The target is a predicted nuclease of the RNase H fold, HicB family, from Alphaproteobacteria, or possibly one domain of it.

Target sequence: MMYFQALIHKDQDSSFGVSFPDVEGCFSAGETMEEAVANASEALQLYFEDQAEIPEPRKMDELVNLPEIKAELAAGAVLVAVPYMWLSGKQVRVNVSLDTAMLSAIDQAAKAHGLNRSAYLVSAAQAAMNFKPAERH

Starting nanobody binder, numbered sequentially: QVQLQESGGGLVQPGGSLRLSCAASGSLSSFIVFGWYRQAPGKQRELVAAIITPSFKYYADSVKGRFTISRDNAKNTVYLQMNSLKPEDTAVYYCTALPKRGAPGYWGQGTQVTVSS

Predicted starting complex, target first:
Amino acid sequence: MMYFQALIHKDQDSSFGVSFPDVEGCFSAGETMEEAVANASEALQLYFEDQAEIPEPRKMDELVNLPEIKAELAAGAVLVAVPYMWLSGKQVRVNVSLDTAMLSAIDQAAKAHGLNRSAYLVSAAQAAMNFKPAERH
Amino acid sequence: QVQLQESGGGLVQPGGSLRLSCAASGSLSSFIVFGWYRQAPGKQRELVAAIITPSFKYYADSVKGRFTISRDNAKNTVYLQMNSLKPEDTAVYYCTALPKRGAPGYWGQGTQVTVSS
């Protein structure tokens, strides 16, 4: 799991704005800090969806010493580490053995969420690994 | 739906100035981040500037100090002031919006900027 630093800023009369020093052109916003962080996580997922390679994120120690980042922090911006799990986009077939009742329950849950079996299994595994996707609005 | 309409392009001499406007309409959200991209013939579209909040802006290195992005929320209009224009700035300029999170989802039709003698 990778962590990209999100630079979050708020003017007196605006929403929270988000940029990523290591991901040019990836932006988001939110009305609250919590919303901005959640939207930033989804922004990374969408931005990298079509990417063959993911840039190596710089460490917090390195970023805070850059003059432009220091200026933003002095103006009241904050850096927040946003987790990203790199997915290659390549799928492979795997064989698993499951109890038939469990498989039926999985398929019912997938259908209830509007997902096929594979998408549901990935979503459930992500939730179990403490990765929490941004809430959609 | 968000609709974007660019204006203000044209032919200008090197060293001259132009101001691009982008009028936004439709179902706007307080979350919308606006940006300007440009595309020269035969080249990839590149990000030029973005405005995330009134004081939180992004500029590509090639335009820093020469271009200024701004937003008038009362008019739902985004501006790109382009000064000290160079022949290398010749491109079609597109206004973009992120109606939600992630990559730009709405694009204008573009406005041509030509910098030549």

All structures and binding effects here come from computation, not measurement.

If the binder is given Phe56Trp, it is predicted to bind the target no differently. In CDR2, Phe56 lies against target Leu7, His9, Gly17, Val18, Ser19 and Glu72. Tryptophan gives up Gly17 and Val18 but hydrogen-bonds to Glu72. The pose shifts: binder Tyr37 and Leu47 reach target Gly25, while binder Arg101 loses its salt bridge to target Glu42. These changes seem to cancel, and the starting design remains the parent.

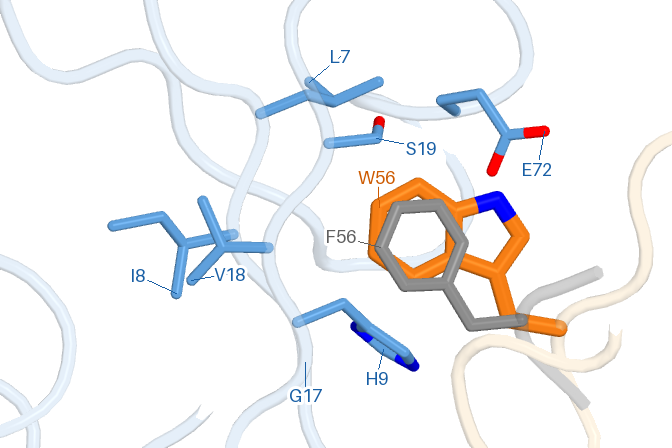
Phe56Trp near target Leu7, His9 and Glu72, with the old side chain gray, the new one orange and target residues blue. Only one of the repeated predictions is pictured each time, with dashes for its possible hydrogen bonds; the text follows the consensus of the predictions, so the two can differ.

The Val33Phe variant is predicted to lose much of its affinity. Val33, in CDR1, rests against target Phe27. With phenylalanine there, the binder cannot be placed reliably, perhaps because the ring outgrows a space that suits valine.

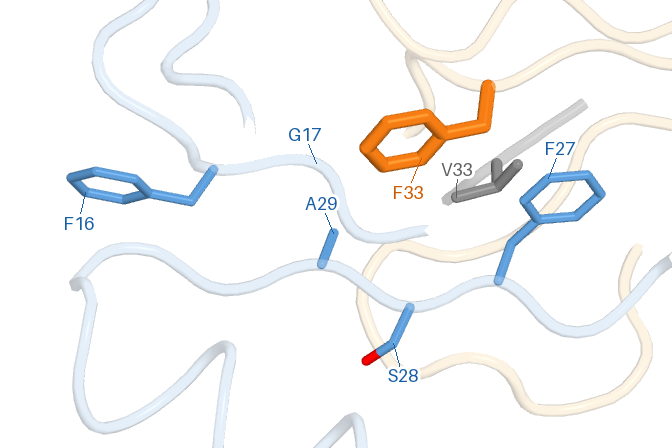
Val33Phe beside target Phe27, Ser28 and Ala29.

The Ile52Phe+Gly102Met variant is expected to bind far less tightly than the parent. Ile52, in CDR2, meets target Gly17 and Phe27, while Gly102, in CDR3, only grazes target Phe27, Ala43 and Leu46. No dependable complex emerges. Both substitutions add bulk near Phe27, so either could cause crowding.

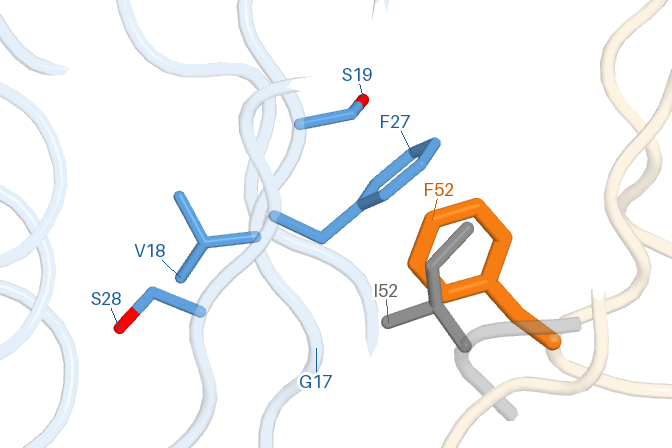
Ile52Phe beside target Gly17 and Phe27.

In the predictions, Ser30Lys+Phe56Val appears to compromise binding. The parent's Ser30, in CDR1, hydrogen-bonds to target Glu31, and its Phe56 covers the patch around target Leu7 and His9. Lysine could in principle pair with Glu31, but valine would cover much less of that patch. The pose is uncertain, and the two effects cannot be separated.

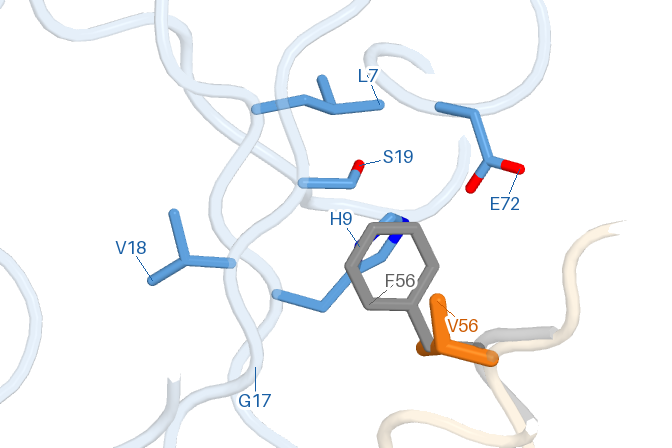
Phe56Val near target Leu7, His9 and Ser19.

Given Thr53Arg, the binder is predicted to bind far worse. Thr53, in CDR2, hydrogen-bonds to target Asp11. Arginine might seem a natural partner for aspartate, yet the variant finds no convincing pose. A short hydroxyl-bearing side chain probably fits a spacing that long arginine cannot.

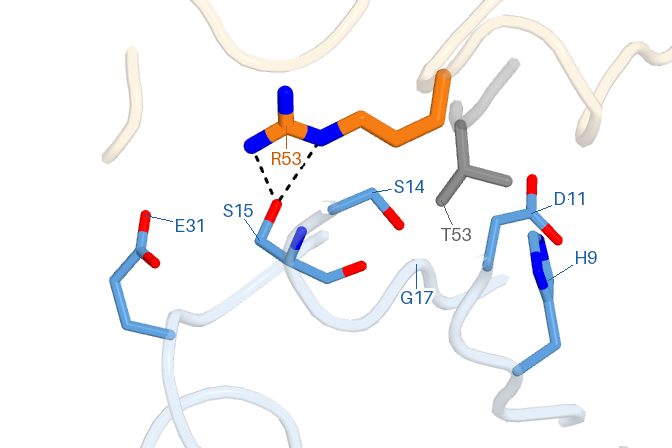
Thr53Arg near target His9, Asp11 and Ser14.

The Ile52Ser variant suffers a large predicted loss of affinity, and its placement on the target is unresolved. Small, polar serine probably cannot replace the nonpolar surface that isoleucine presents to target Gly17 and Phe27.

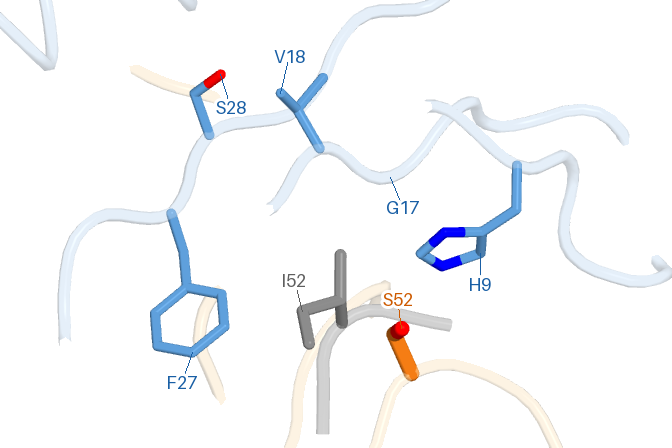
Ile52Ser beside target Gly17, Val18 and Phe27.

As modelled, the Pro54Phe+Tyr58Gly variant should bind much more weakly than the parent. Both positions lie in CDR2. Pro54 only brushes target Asp11 and Ser14, whereas Tyr58 hydrogen-bonds to target Glu24 and leans on both it and Phe27. The variant has no trustworthy pose. Removing the tyrosine side chain is a plausible cause, but replacing proline could also reshape the loop.

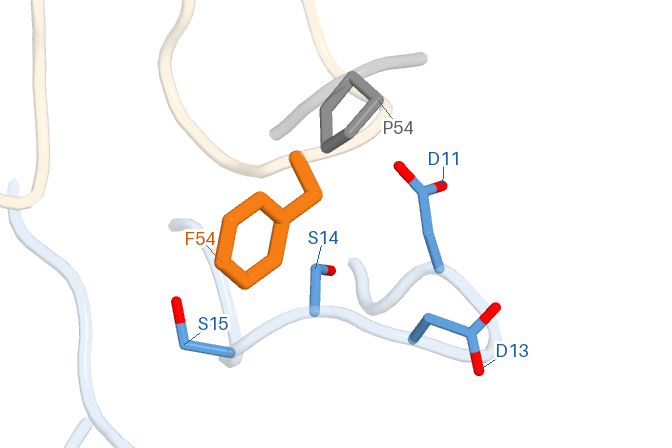
Pro54Phe near target Asp11 and Ser14, with the variant laid onto the parent's pose.

Val33Ala appears to weaken binding in the computation, which leaves the pose unsettled. Alanine is probably too short to maintain valine's contact with target Phe27. Together with Val33Phe, this suggests that the binder needs a particular size here.

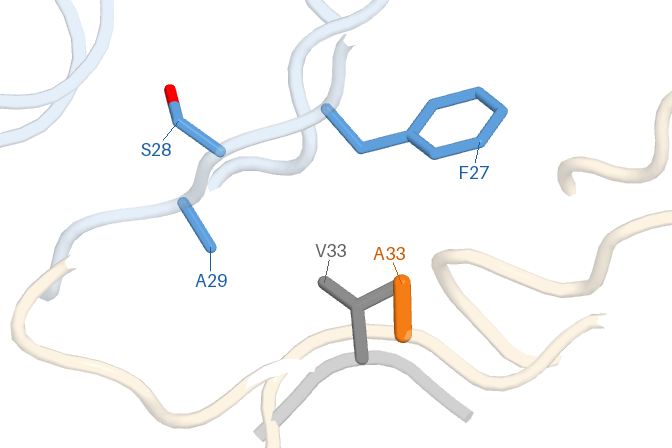
Val33Ala beside target Phe27, Ser28 and Ala29.

With Phe56Tyr, the binder is expected to bind about as before. The ring still meets target Leu7, His9 and Glu72, and a hydrogen bond to Ser19 appears as the Gly17 and Val18 contacts go. Binder Thr53, Pro54 and Lys100 gain contacts with target His9, Ser14 and Asn39, respectively, but binder Arg101 loses its salt bridge. The site seems to accept different aromatic rings, and the parent is unchanged.

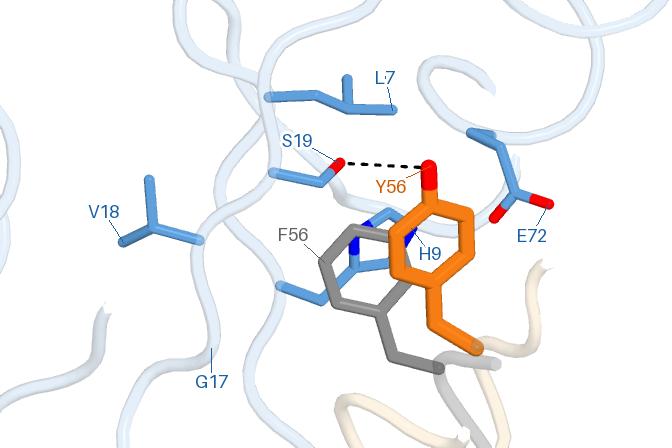
Phe56Tyr near target Leu7, His9, Ser19 and Glu72.

The Ile52Arg variant loses predicted affinity and has no well-defined binding position. Arginine brings length and charge to where isoleucine meets target Gly17 and Phe27, a spot that presumably prefers a compact hydrocarbon.

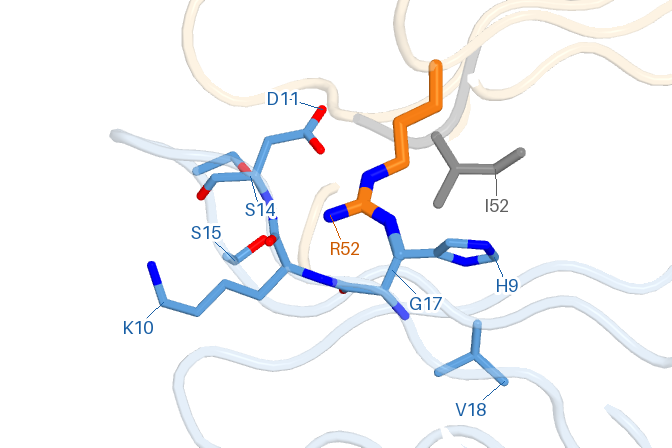
Ile52Arg near target Asp11, Ser15 and Gly17.

The Val33Asn variant is predicted to bind less tightly than the parent. Asparagine is close to valine in size, yet no reliable pose results. Its polar amide is probably a poor neighbor for the ring of target Phe27, so nonpolar character seems to matter alongside size.

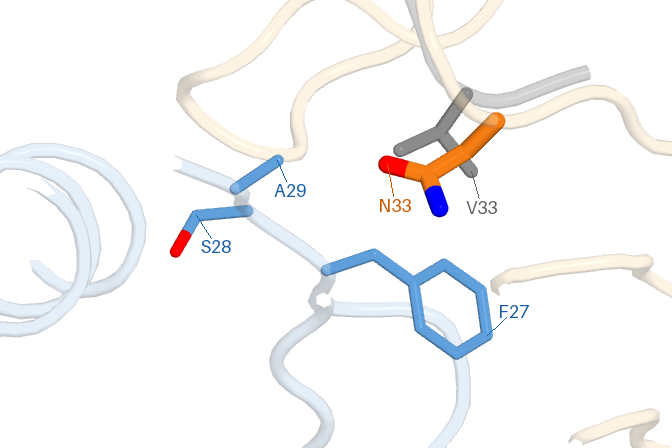
Val33Asn beside target Phe27, Ser28 and Ala29.

As modelled, Ile52Tyr+Phe56Lys appears to impair binding. It puts a large ring where isoleucine meets target Gly17 and Phe27, and a flexible, charged chain where phenylalanine covers target Leu7 and His9. The complex is uncertain, and either substitution could be responsible. The starting design is still the parent.

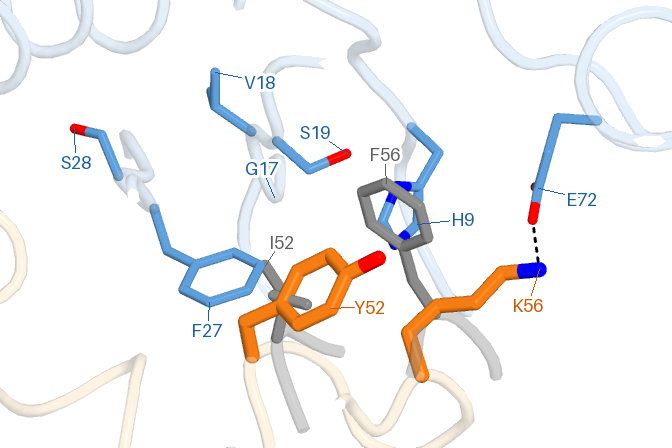
Ile52Tyr+Phe56Lys near target His9, Gly17, Phe27 and Glu72.

If the binder is given Ile32Glu, it is predicted to bind better. Ile32, in CDR1, has no consistent contact with the target. Glutamate hydrogen-bonds to target Ser15 and lies against Ala29, and the backbone of binder Lys100 gains a hydrogen bond to the Ala29 backbone. The benefit plausibly comes from giving an idle position a polar partner. This variant becomes the parent.

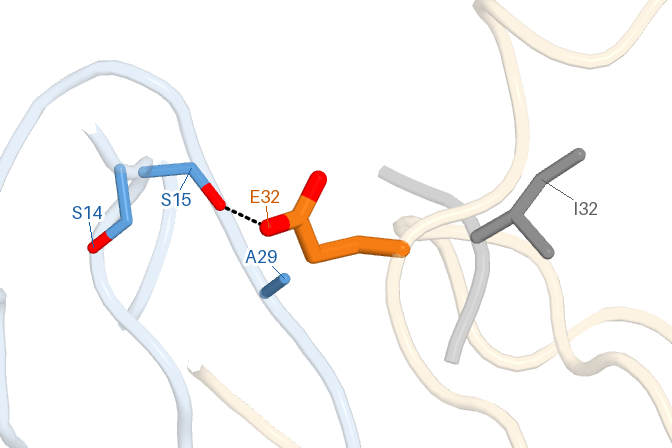
Ile32Glu beside target Ser14, Ser15 and Ala29.

The Lys100Arg variant is expected to keep its affinity. In CDR3, Lys100 touches target Ala29, forms a salt bridge with Glu31, and hydrogen-bonds through its backbone to Ala29 and Asn39. Arginine keeps the Ala29 packing and bridges both Glu31 and Glu35, but the backbone bonds disappear, as does binder Arg101's contact with target Asn39. The trade looks even, and the substitution is not kept.

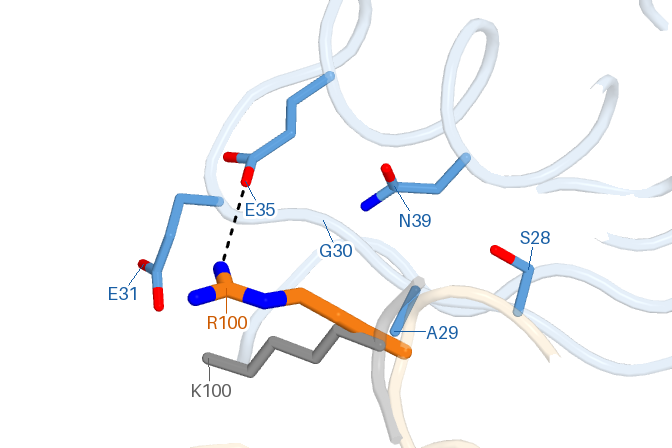
Lys100Arg near target Ala29, Glu31, Glu35 and Asn39.

As modelled, the Phe56Trp+Arg101Ala variant should bind more tightly than the parent. Tryptophan again leaves target Gly17 and Val18 and hydrogen-bonds to Glu72. In CDR3, alanine gives up arginine's salt bridge to target Glu42 and only skims the surface around Asn39. The pose shifts, letting binder Glu32 and Tyr37 hydrogen-bond to the target backbone at Ser15 and Gly25, respectively. Binder Tyr58 leaves target Phe27, binder Lys64 loses a salt bridge to target Glu68, and binder Lys100 loses its backbone bond to target Ala29.

Phe56Trp alone looked neutral, but on an earlier parent, and Arg101Ala is untested alone, so neither can take the credit. Both are carried into the new parent.

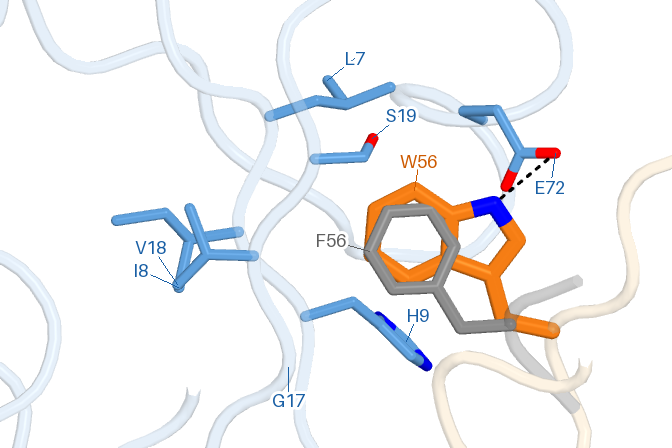
Phe56Trp near target Leu7, His9, Ser19 and Glu72.

In the predictions, Ser55Leu appears to compromise binding severely. Ser55, in CDR2, holds target Asp11 through side-chain and backbone hydrogen bonds, whereas leucine merely rests against it. The pose moves, and although binder Trp56 reaches target Gly17, binder Glu32 and Tyr37 lose their bonds to the target backbone. The serine probably anchors the loop and helps align more distant contacts, so the parent retains it.

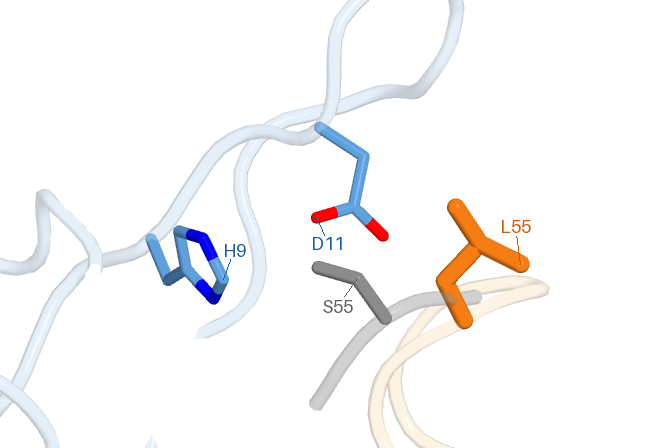
Ser55Leu beside target His9 and Asp11.

Given Pro104Leu, the binder is expected to bind far better. Pro104, in CDR3, touches only target Leu46. Leucine keeps that contact and extends to target His113 and Leu115, probably burying more nonpolar surface. Removing proline may also let the loop settle more comfortably. The substitution is kept.

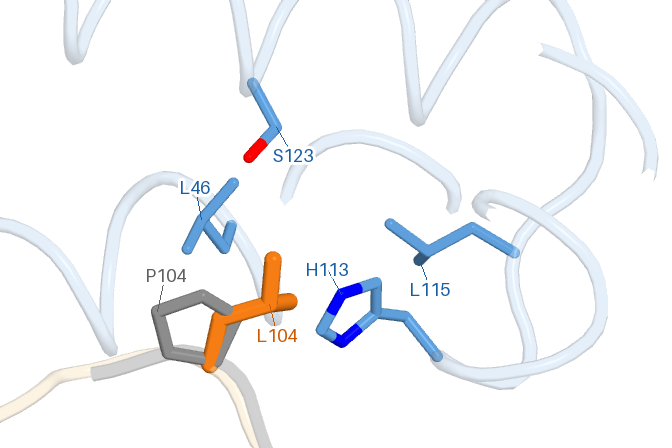
Pro104Leu near target Leu46, His113 and Leu115, with the old binder laid onto the new pose.

The best design overall carries Ile32Glu+Phe56Trp+Arg101Ala+Pro104Leu. It is predicted to bind far better than the starting design, with a confidently modelled interface.

Final sequence: QVQLQESGGGLVQPGGSLRLSCAASGSLSSFEVFGWYRQAPGKQRELVAAIITPSWKYYADSVKGRFTISRDNAKNTVYLQMNSLKPEDTAVYYCTALPKAGALGYWGQGTQVTVSS

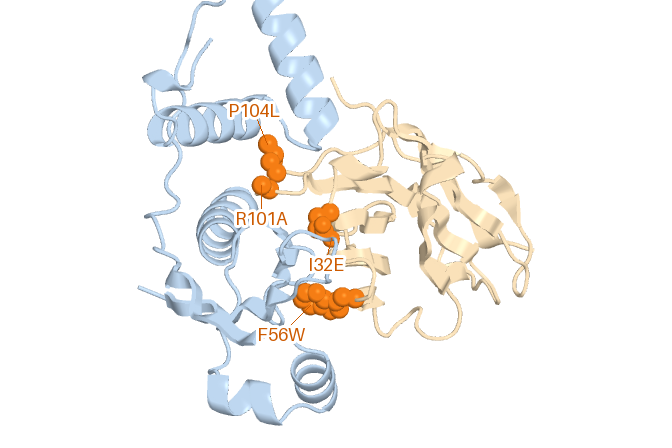
The whole final complex, with the target pale blue, the binder pale orange and side chains that differ from the start as orange spheres.

The predictions favor a close-fitting nonpolar center around target Phe27, formed by binder Val33, Leu47, Ala50, Ile52 and Leu98. Positions 33 and 52 appear to need medium, branched hydrocarbons, since every smaller, larger or polar replacement tried, alone or in a pair, lowers predicted binding. A second nonpolar patch, target Leu46, His113 and Leu115, favors leucine over proline at binder position 104. Position 56 suits an aromatic ring against target Leu7 and His9, with phenylalanine, tyrosine and tryptophan performing similarly.

Around these patches, the predictions favor well-placed hydrogen bonds: binder Thr53 and Ser55 to target Asp11, and binder Glu32 to target Ser15. Binder Tyr58 and Tyr37 also bond to target Glu24 and Gly25, though neither is tested alone. Salt bridges seem less decisive, since an extra one at position 100 brings no predicted gain and the one at 101 can be lost. The changes to avoid are those that disturb the fit against target Phe27 or put long or greasy side chains in place of the small hydroxyl-bearing residues at target Asp11.